Student: The target is an SRPBCC family protein from Actinomycetes: MAVIRSRRSRQPAPPWAVFEDLGNPHRQSARPWLNLSDDEMAPEVIESDRPGRVVWSSLWRPWPNVRVEFDIAADGRGGTDLRWTLSADGAPPDATEARAIGSRVDHLVNANLRHTYGQ

The starting minibinder is: DDDDDDDEDDAGYVYTEQSLIVMINALLDKIRAGLGLTLKDILDEMKAYRHQYRKYRKARRRRLRQQ

Co-folded model of the target and the binder:
Amino acid sequence: MAVIRSRRSRQPAPPWAVFEDLGNPHRQSARPWLNLSDDEMAPEVIESDRPGRVVWSSLWRPWPNVRVEFDIAADGRGGTDLRWTLSADGAPPDATEARAIGSRVDHLVNANLRHTYGQ
Amino acid sequence: DDDDDDDEDDAGYVYTEQSLIVMINALLDKIRAGLGLTLKDILDEMKAYRHQYRKYRKARRRRLRQQ
Repeated sequence: MAVIRSRRSRQPAPPWAVFEDLGNPHRQSARPWLNLSDDEMAPEVIESDRPGRVVWSSLWRPWPNVRVEFDIAADGRGGTDLRWTLSADGAPPDATEARAIGSRVDHLVNANLRHTYGQ
Repeated sequence: DDDDDDDEDDAGYVYTEQSLIVMINALLDKIRAGLGLTLKDILDEMKAYRHQYRKYRKARRRRLRQQ
């Protein structure tokens, strides 16, 4: 797997809560956050290891070999140090496309998900 | 839980009454969904809430000084 982009995102919710949101992306929620674009598809959870790791299938039809990997750890103060990693098995998207999908994950995780925890 | 300095790890965070309400409701919704929570999970949630409440109080005091 080749790393396309990786970023940390502190979340104020505890690791179990973050794990539940990432590990159940299809669950109906009073606070929806996974607001996919018209050209994006709902991910499947490929790997789930409570409470520290979730791996999603690609959200982007042109690049079915892309994965979104989440590493979830306690921040020592009741919140979560979350790291998401975009990776590809085989040929990754070119630089322009990689930047675009990276910006989408940043928006979904570093903005939308974080807002559901009051940020 | 440690007494950390109030500001260093929280750059960009919002600490208002609304942000606390949103946070606690998000966690309560998961509890109401019948998740199999352990005592450790509950204590972790209470710790997270206490940290956010302390930050809220500090931010509120800061805003009142600016009025």

Tutor: All structures and binding outcomes here are computed predictions, not measurements.

Student: What does Y13S+D29R do to the binder?

Tutor: It lowers predicted affinity. The binder loses an aromatic ring from a loop and swaps a negative charge for a positive one in its second helix. Neither the start nor this mutant has a reliable placement on the target, so contacts cannot explain the drop. The start remains the working design.

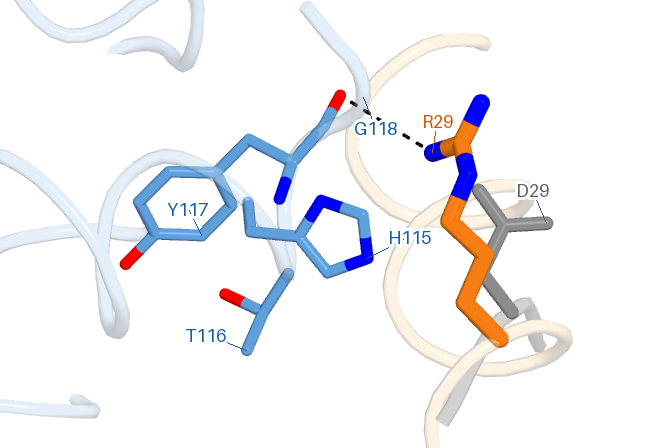
Overlay of D29R near target H115, T116, Y117 and G118, with the old side chain gray, the new one orange and target residues blue. Each close-up shows one of several predicted models, with close polar atoms joined by dashes; the discussion ignores those that don't recur across predictions.

Student: How about A48R, in the third helix?

Tutor: Predicted affinity is lower. A small methyl group gives way to a long, charged side chain, but the binding geometry is too uncertain to say what it meets. The alanine stays.

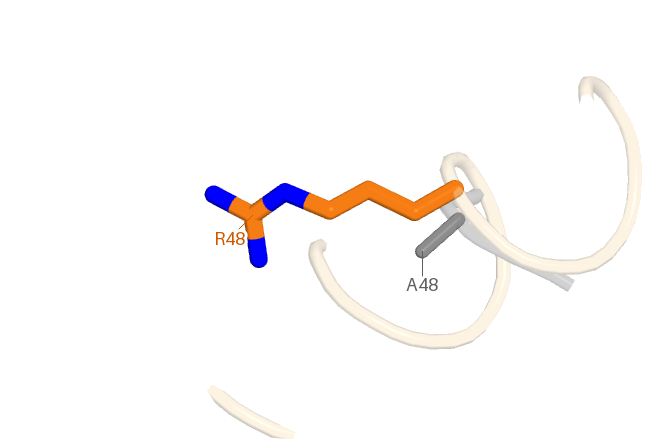
Overlay of A48R, with no target residue near enough to draw.

Student: And D5W+K30V+K47W, with one change in each helix?

Tutor: That also has lower predicted affinity than the start and is dropped. Charged side chains become hydrophobic ones, which generally pay off only when buried, and no dependable structure shows whether these are.

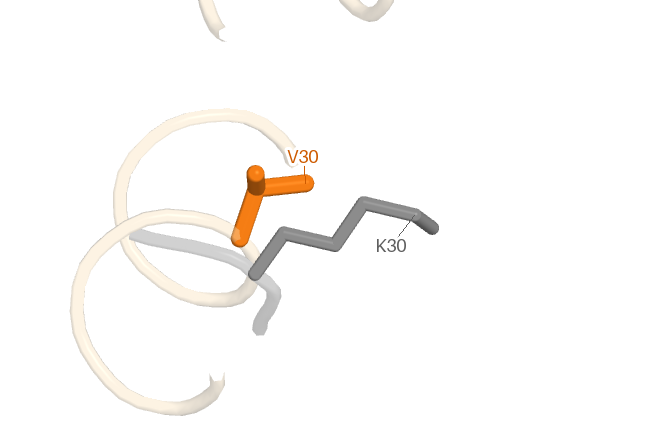
Overlay of K30V, with no target residue within drawing range.

Student: What comes of A26G+D41K+E45Q?

Tutor: Predicted affinity falls, so none is kept. Glycine could loosen the second helix, and the other changes make the third more positive, but without a settled complex the cause is unknown.

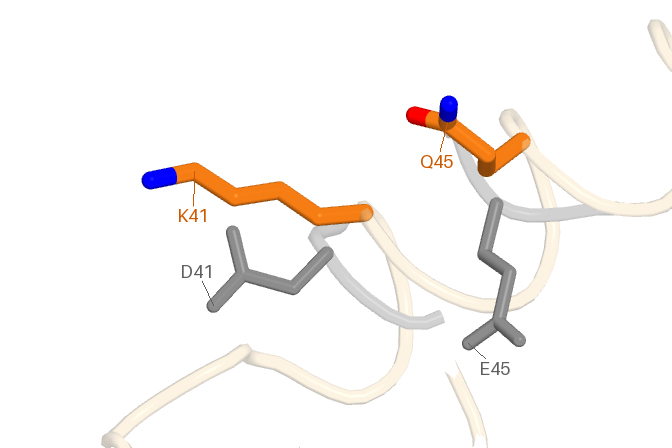
Overlay of D41K+E45Q, with no target residue close enough to show.

Student: What about L27M alone?

Tutor: Predicted affinity is about the same. One hydrophobic side chain replaces another of similar size in the second helix, and the binder's placement is still unresolved. The working design keeps leucine.

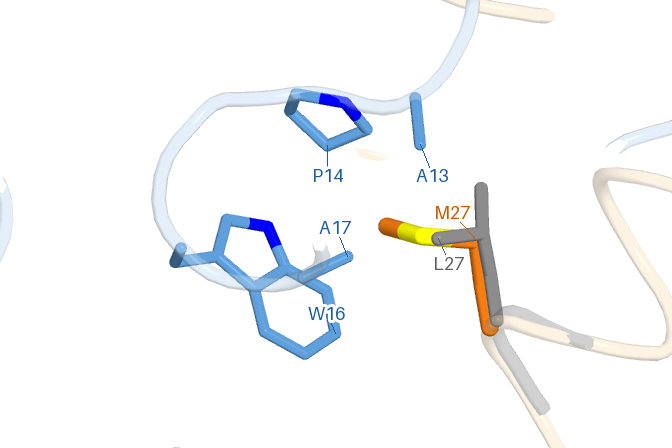
L27M beside target A13, P14, W16 and A17.

Student: And K30Y, a turn further along?

Tutor: This mutant has lower predicted affinity and is set aside. It trades a flexible, positive side chain for an aromatic one, with no trustworthy contacts to compare.

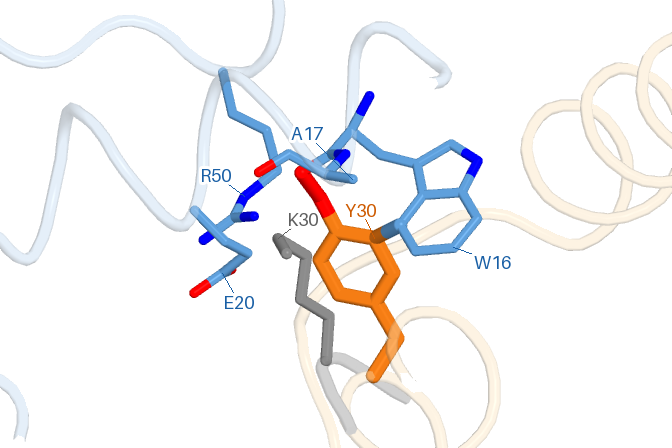
Overlay of K30Y near target W16, A17, E20 and R50.

Student: What does L37A do?

Tutor: It lowers predicted affinity too. It trims a hydrophobic side chain in the loop between the second and third helices, though the uncertain placement leaves the result unexplained. The start is still the working design.

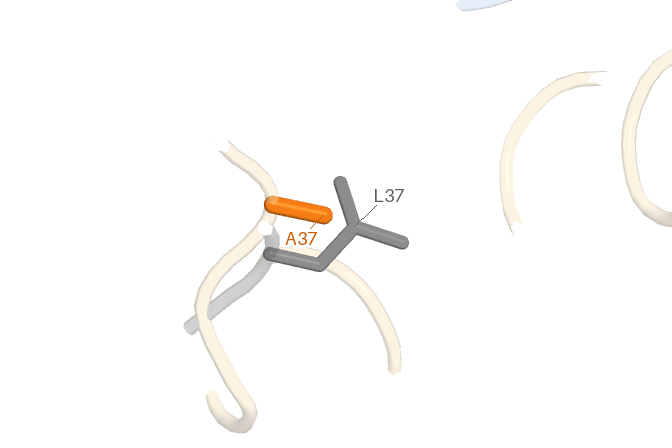
Overlay of L37A, with no target residue near enough to appear.

Student: How does L27F+H51R fare?

Tutor: Predicted affinity is higher, and this becomes the working design. The binder now has a well-defined position. Its F27 rests against target W16, and its R51, in the third helix, lies along target R77, despite the nearby positive charges of target R10 and R77. The aromatic pairing looks the likelier benefit, since a ring offers tryptophan a broad surface that leucine and methionine lack, but neither change is tested alone.

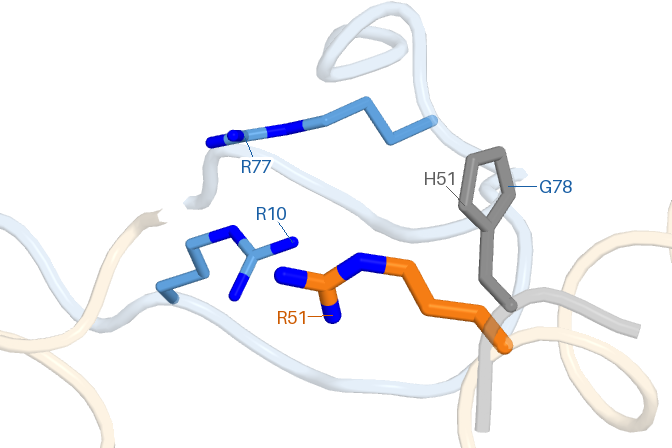
H51R beside target R10, R77 and G78.

Student: From there, what does E45Y do?

Tutor: Predicted affinity is far higher, and the change is carried forward. Binder E45 lay against target P14 and W16, and tyrosine keeps both while reaching A17. This patch is nonpolar, so a ring probably suits it better than a carboxylate, which is costly to shield from water. Elsewhere, binder D29 and A33 gain contact with target S29 and R27, respectively, while binder A48 eases away from target G78.

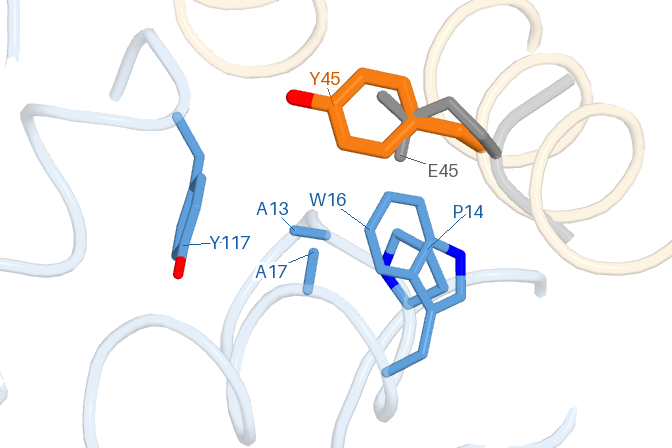
E45Y among target A13, P14, W16, A17 and Y117.

Student: What about K30M+Y45V+R51Q?

Tutor: Predicted affinity is lower than the working design's, so the mutant is dropped. Binder M30 keeps the lysine's contacts with target W16 and A17 and adds Y117, but loses the salt bridge to target D21. Binder V45 no longer reaches target A17. Binder Q51 still meets target R77, without the charge repulsion. The binder also shifts, moving its F27 from target W16 to A13 and P14. The lost ring and salt bridge may outweigh the gains, though their effects cannot be separated.

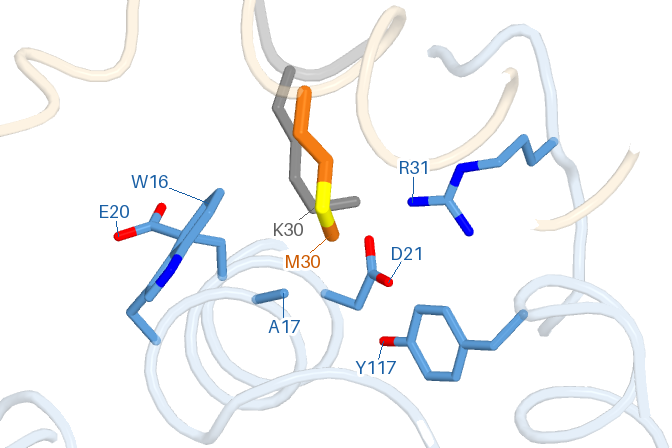
K30M with target W16, A17, E20, D21, R31 and Y117.

Student: And D29M+R51M+Q52R?

Tutor: These give lower predicted affinity, and the working design stands. Binder D29 touched target S29 and hydrogen bonded to the backbone of A30, whereas methionine only grazes S29. Binder M51 stays against target R77 without the like charge. Binder R52 keeps the bond to target Y117's backbone but trades a hydrogen bond with Q119 for packing against P12 and Q119. Binder Y13 also loses its bond to target R114. The lost hydrogen bonds plausibly cost more than relieving the repulsion returns.

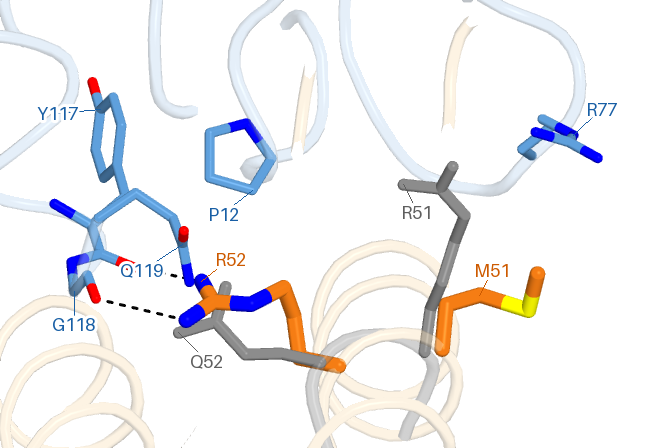
R51M+Q52R near target P12, R77, Y117, G118 and Q119.

Student: What happens with Y13I+K47N+A48Y?

Tutor: Predicted affinity is far lower, and none is retained. In the working design, Y13 hydrogen bonds to target R114 and lies against R114 and Q119. Binder K47 touches target G78, and binder A48 skims target P12, A13, P14 and G78. Isoleucine cannot make that hydrogen bond, and tyrosine may be too bulky at position 48. These are inferences from the old contacts, because the mutant cannot be placed reliably.

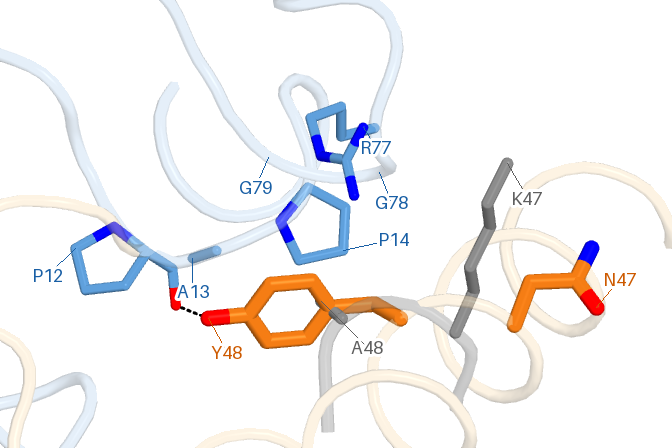
K47N+A48Y near target P12, A13, P14, R77, G78 and G79.

Student: How about D29P+Y45T?

Tutor: Again predicted affinity is far lower, with no clear binding arrangement, so the working design is unchanged. Proline removes the side chain that bonded to target A30's backbone and may distort the binder's second helix. Threonine is probably too small to cover target P14, W16 and A17 as tyrosine does, which fits the shorter reach of valine there. Either change could be responsible.

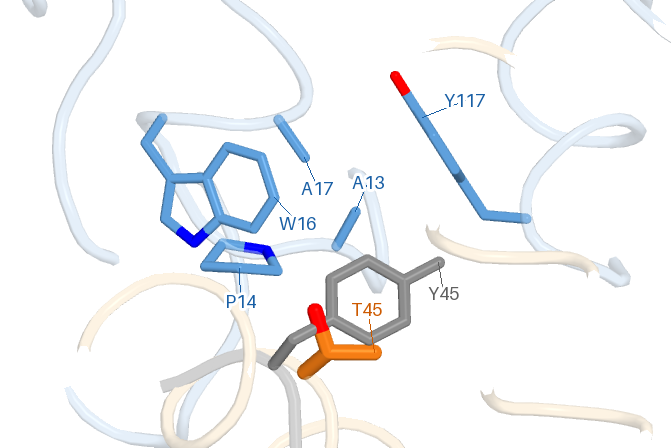
Overlay of Y45T with target A13, P14, W16, A17 and Y117.

Student: What does V22N+M23A+K30H give?

Tutor: Much lower predicted affinity, so it is discarded. Binder V22 nestled against target R31, T116 and G118, and binder M23 against target Y117. Asparagine and alanine make only glancing contact in that region. Binder H30 stays against target W16 and A17, replacing the salt bridge with hydrogen bonds to D21 and the backbone of A17. Binder A26 gains contact with target R31 and Y117, but binder F27 loses target W16. Thinner hydrophobic packing along the second helix is a likely cause.

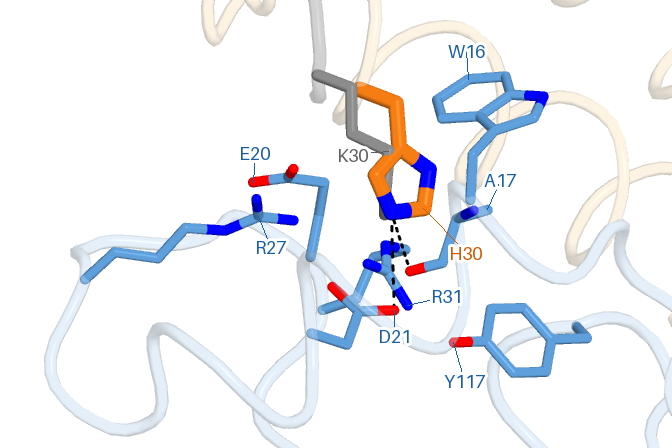
K30H among target W16, A17, E20, D21, R27, R31 and Y117.

Student: And M23F+K30H+L35S?

Tutor: Predicted affinity rises, making this the working design. Where methionine met target Y117, binder F23 also reaches P12 and A13. Binder H30 gives up the lysine's salt bridge but stays against target W16 and A17, hydrogen bonding to R31, Y117 and the backbone of A17. In the binder's loop, L35 touched target E20, while serine has no lasting partner.

The binder shifts as well. Its Y13 swaps a hydrogen bond with target R114 for one with R10's backbone, and target Q119 now bonds to the backbone of binder V14 instead of to binder Y15. Since K30H also appears in the previous mutant, the accompanying changes evidently matter. Filling space at position 23 while keeping binder V22 is a reasonable explanation, though no change is isolated.

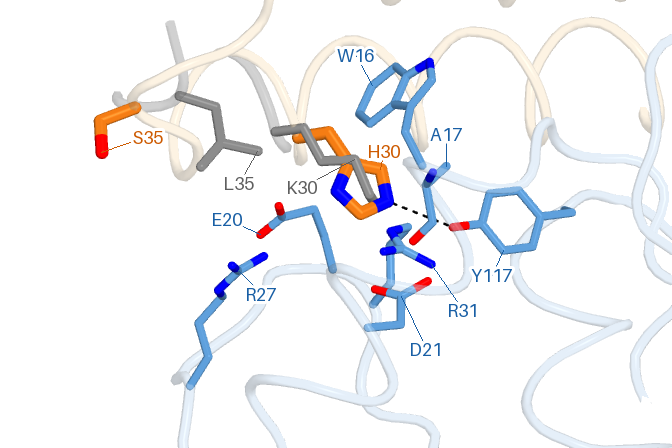
K30H+L35S with target W16, A17, E20, D21, R27, R31 and Y117.

Student: What about S19M+R32H?

Tutor: Predicted affinity drops a long way, and neither change is kept. Both are in the binder's second helix, where S19 sits against target G118 and binder R32 has no persistent target contact. A close approach to glycine may leave no room for methionine. However, the mutant's placement is uncertain, and an effect of R32H cannot be excluded.

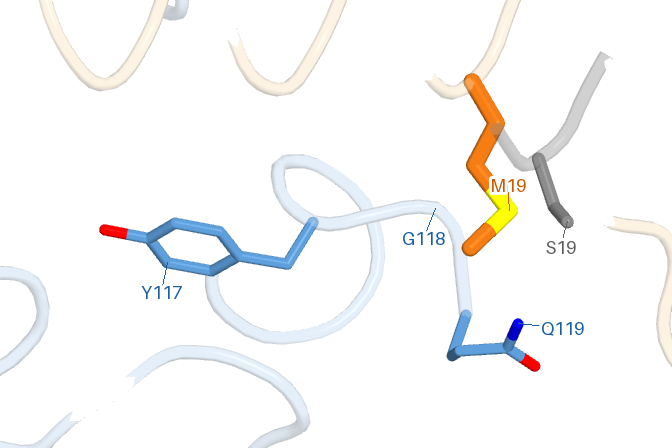
Overlay of S19M near target Y117, G118 and Q119.

Student: Which design is best overall?

Tutor: The one carrying M23F+L27F+K30H+L35S+E45Y+H51R. Its predicted affinity is far higher than the start's, and its interface is modelled with confidence.

Its sequence is: DDDDDDDEDDAGYVYTEQSLIVFINAFLDHIRAGSGLTLKDILDYMKAYRRQYRKYRKARRRRLRQQ

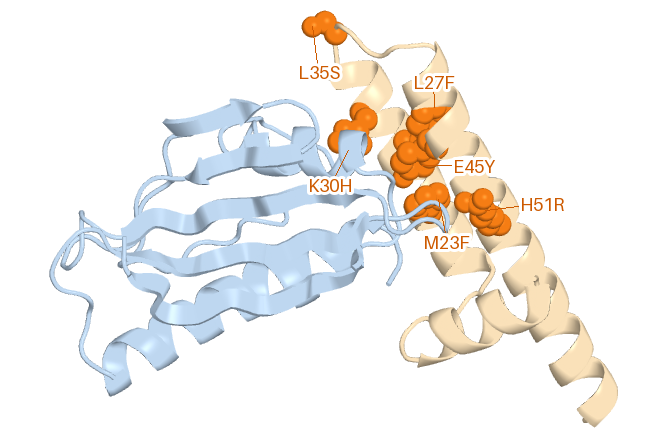
The whole final complex, with the target pale blue, the binder pale orange and side chains that differ from the start as orange spheres.

Student: So what does this target want from a binder?

Tutor: The predictions favor aromatic cover over target P12, A13, P14, W16, A17 and Y117, supplied by binder F23, F27 and Y45. The evidence is strongest for Y45, whose large gain comes from a single change. Binder V22 extends the nonpolar contact to target T116 and G118, and binder L37 adds to the cover on W16.

Around that core, they favor polar partners. Binder H30 hydrogen bonds to target A17, R31 and Y117. Binder D29 bonds to target S29 and A30 and forms a salt bridge with R31, while binder D41 pairs with target R50. In the binder's loop, Y13 and the backbone of V14 hold target R10 and Q119. Binder R51 bonds to target R77's backbone, though its own contribution is unclear.

Small side chains appear to suit binder positions 19 and 48, where the target comes close. The predictions argue against bulk there, against proline at 29, and against smaller or more polar replacements at 22, 23 and 45. Most of these cautions come from combined changes, so they are less certain than the preference for tyrosine over glutamate at 45.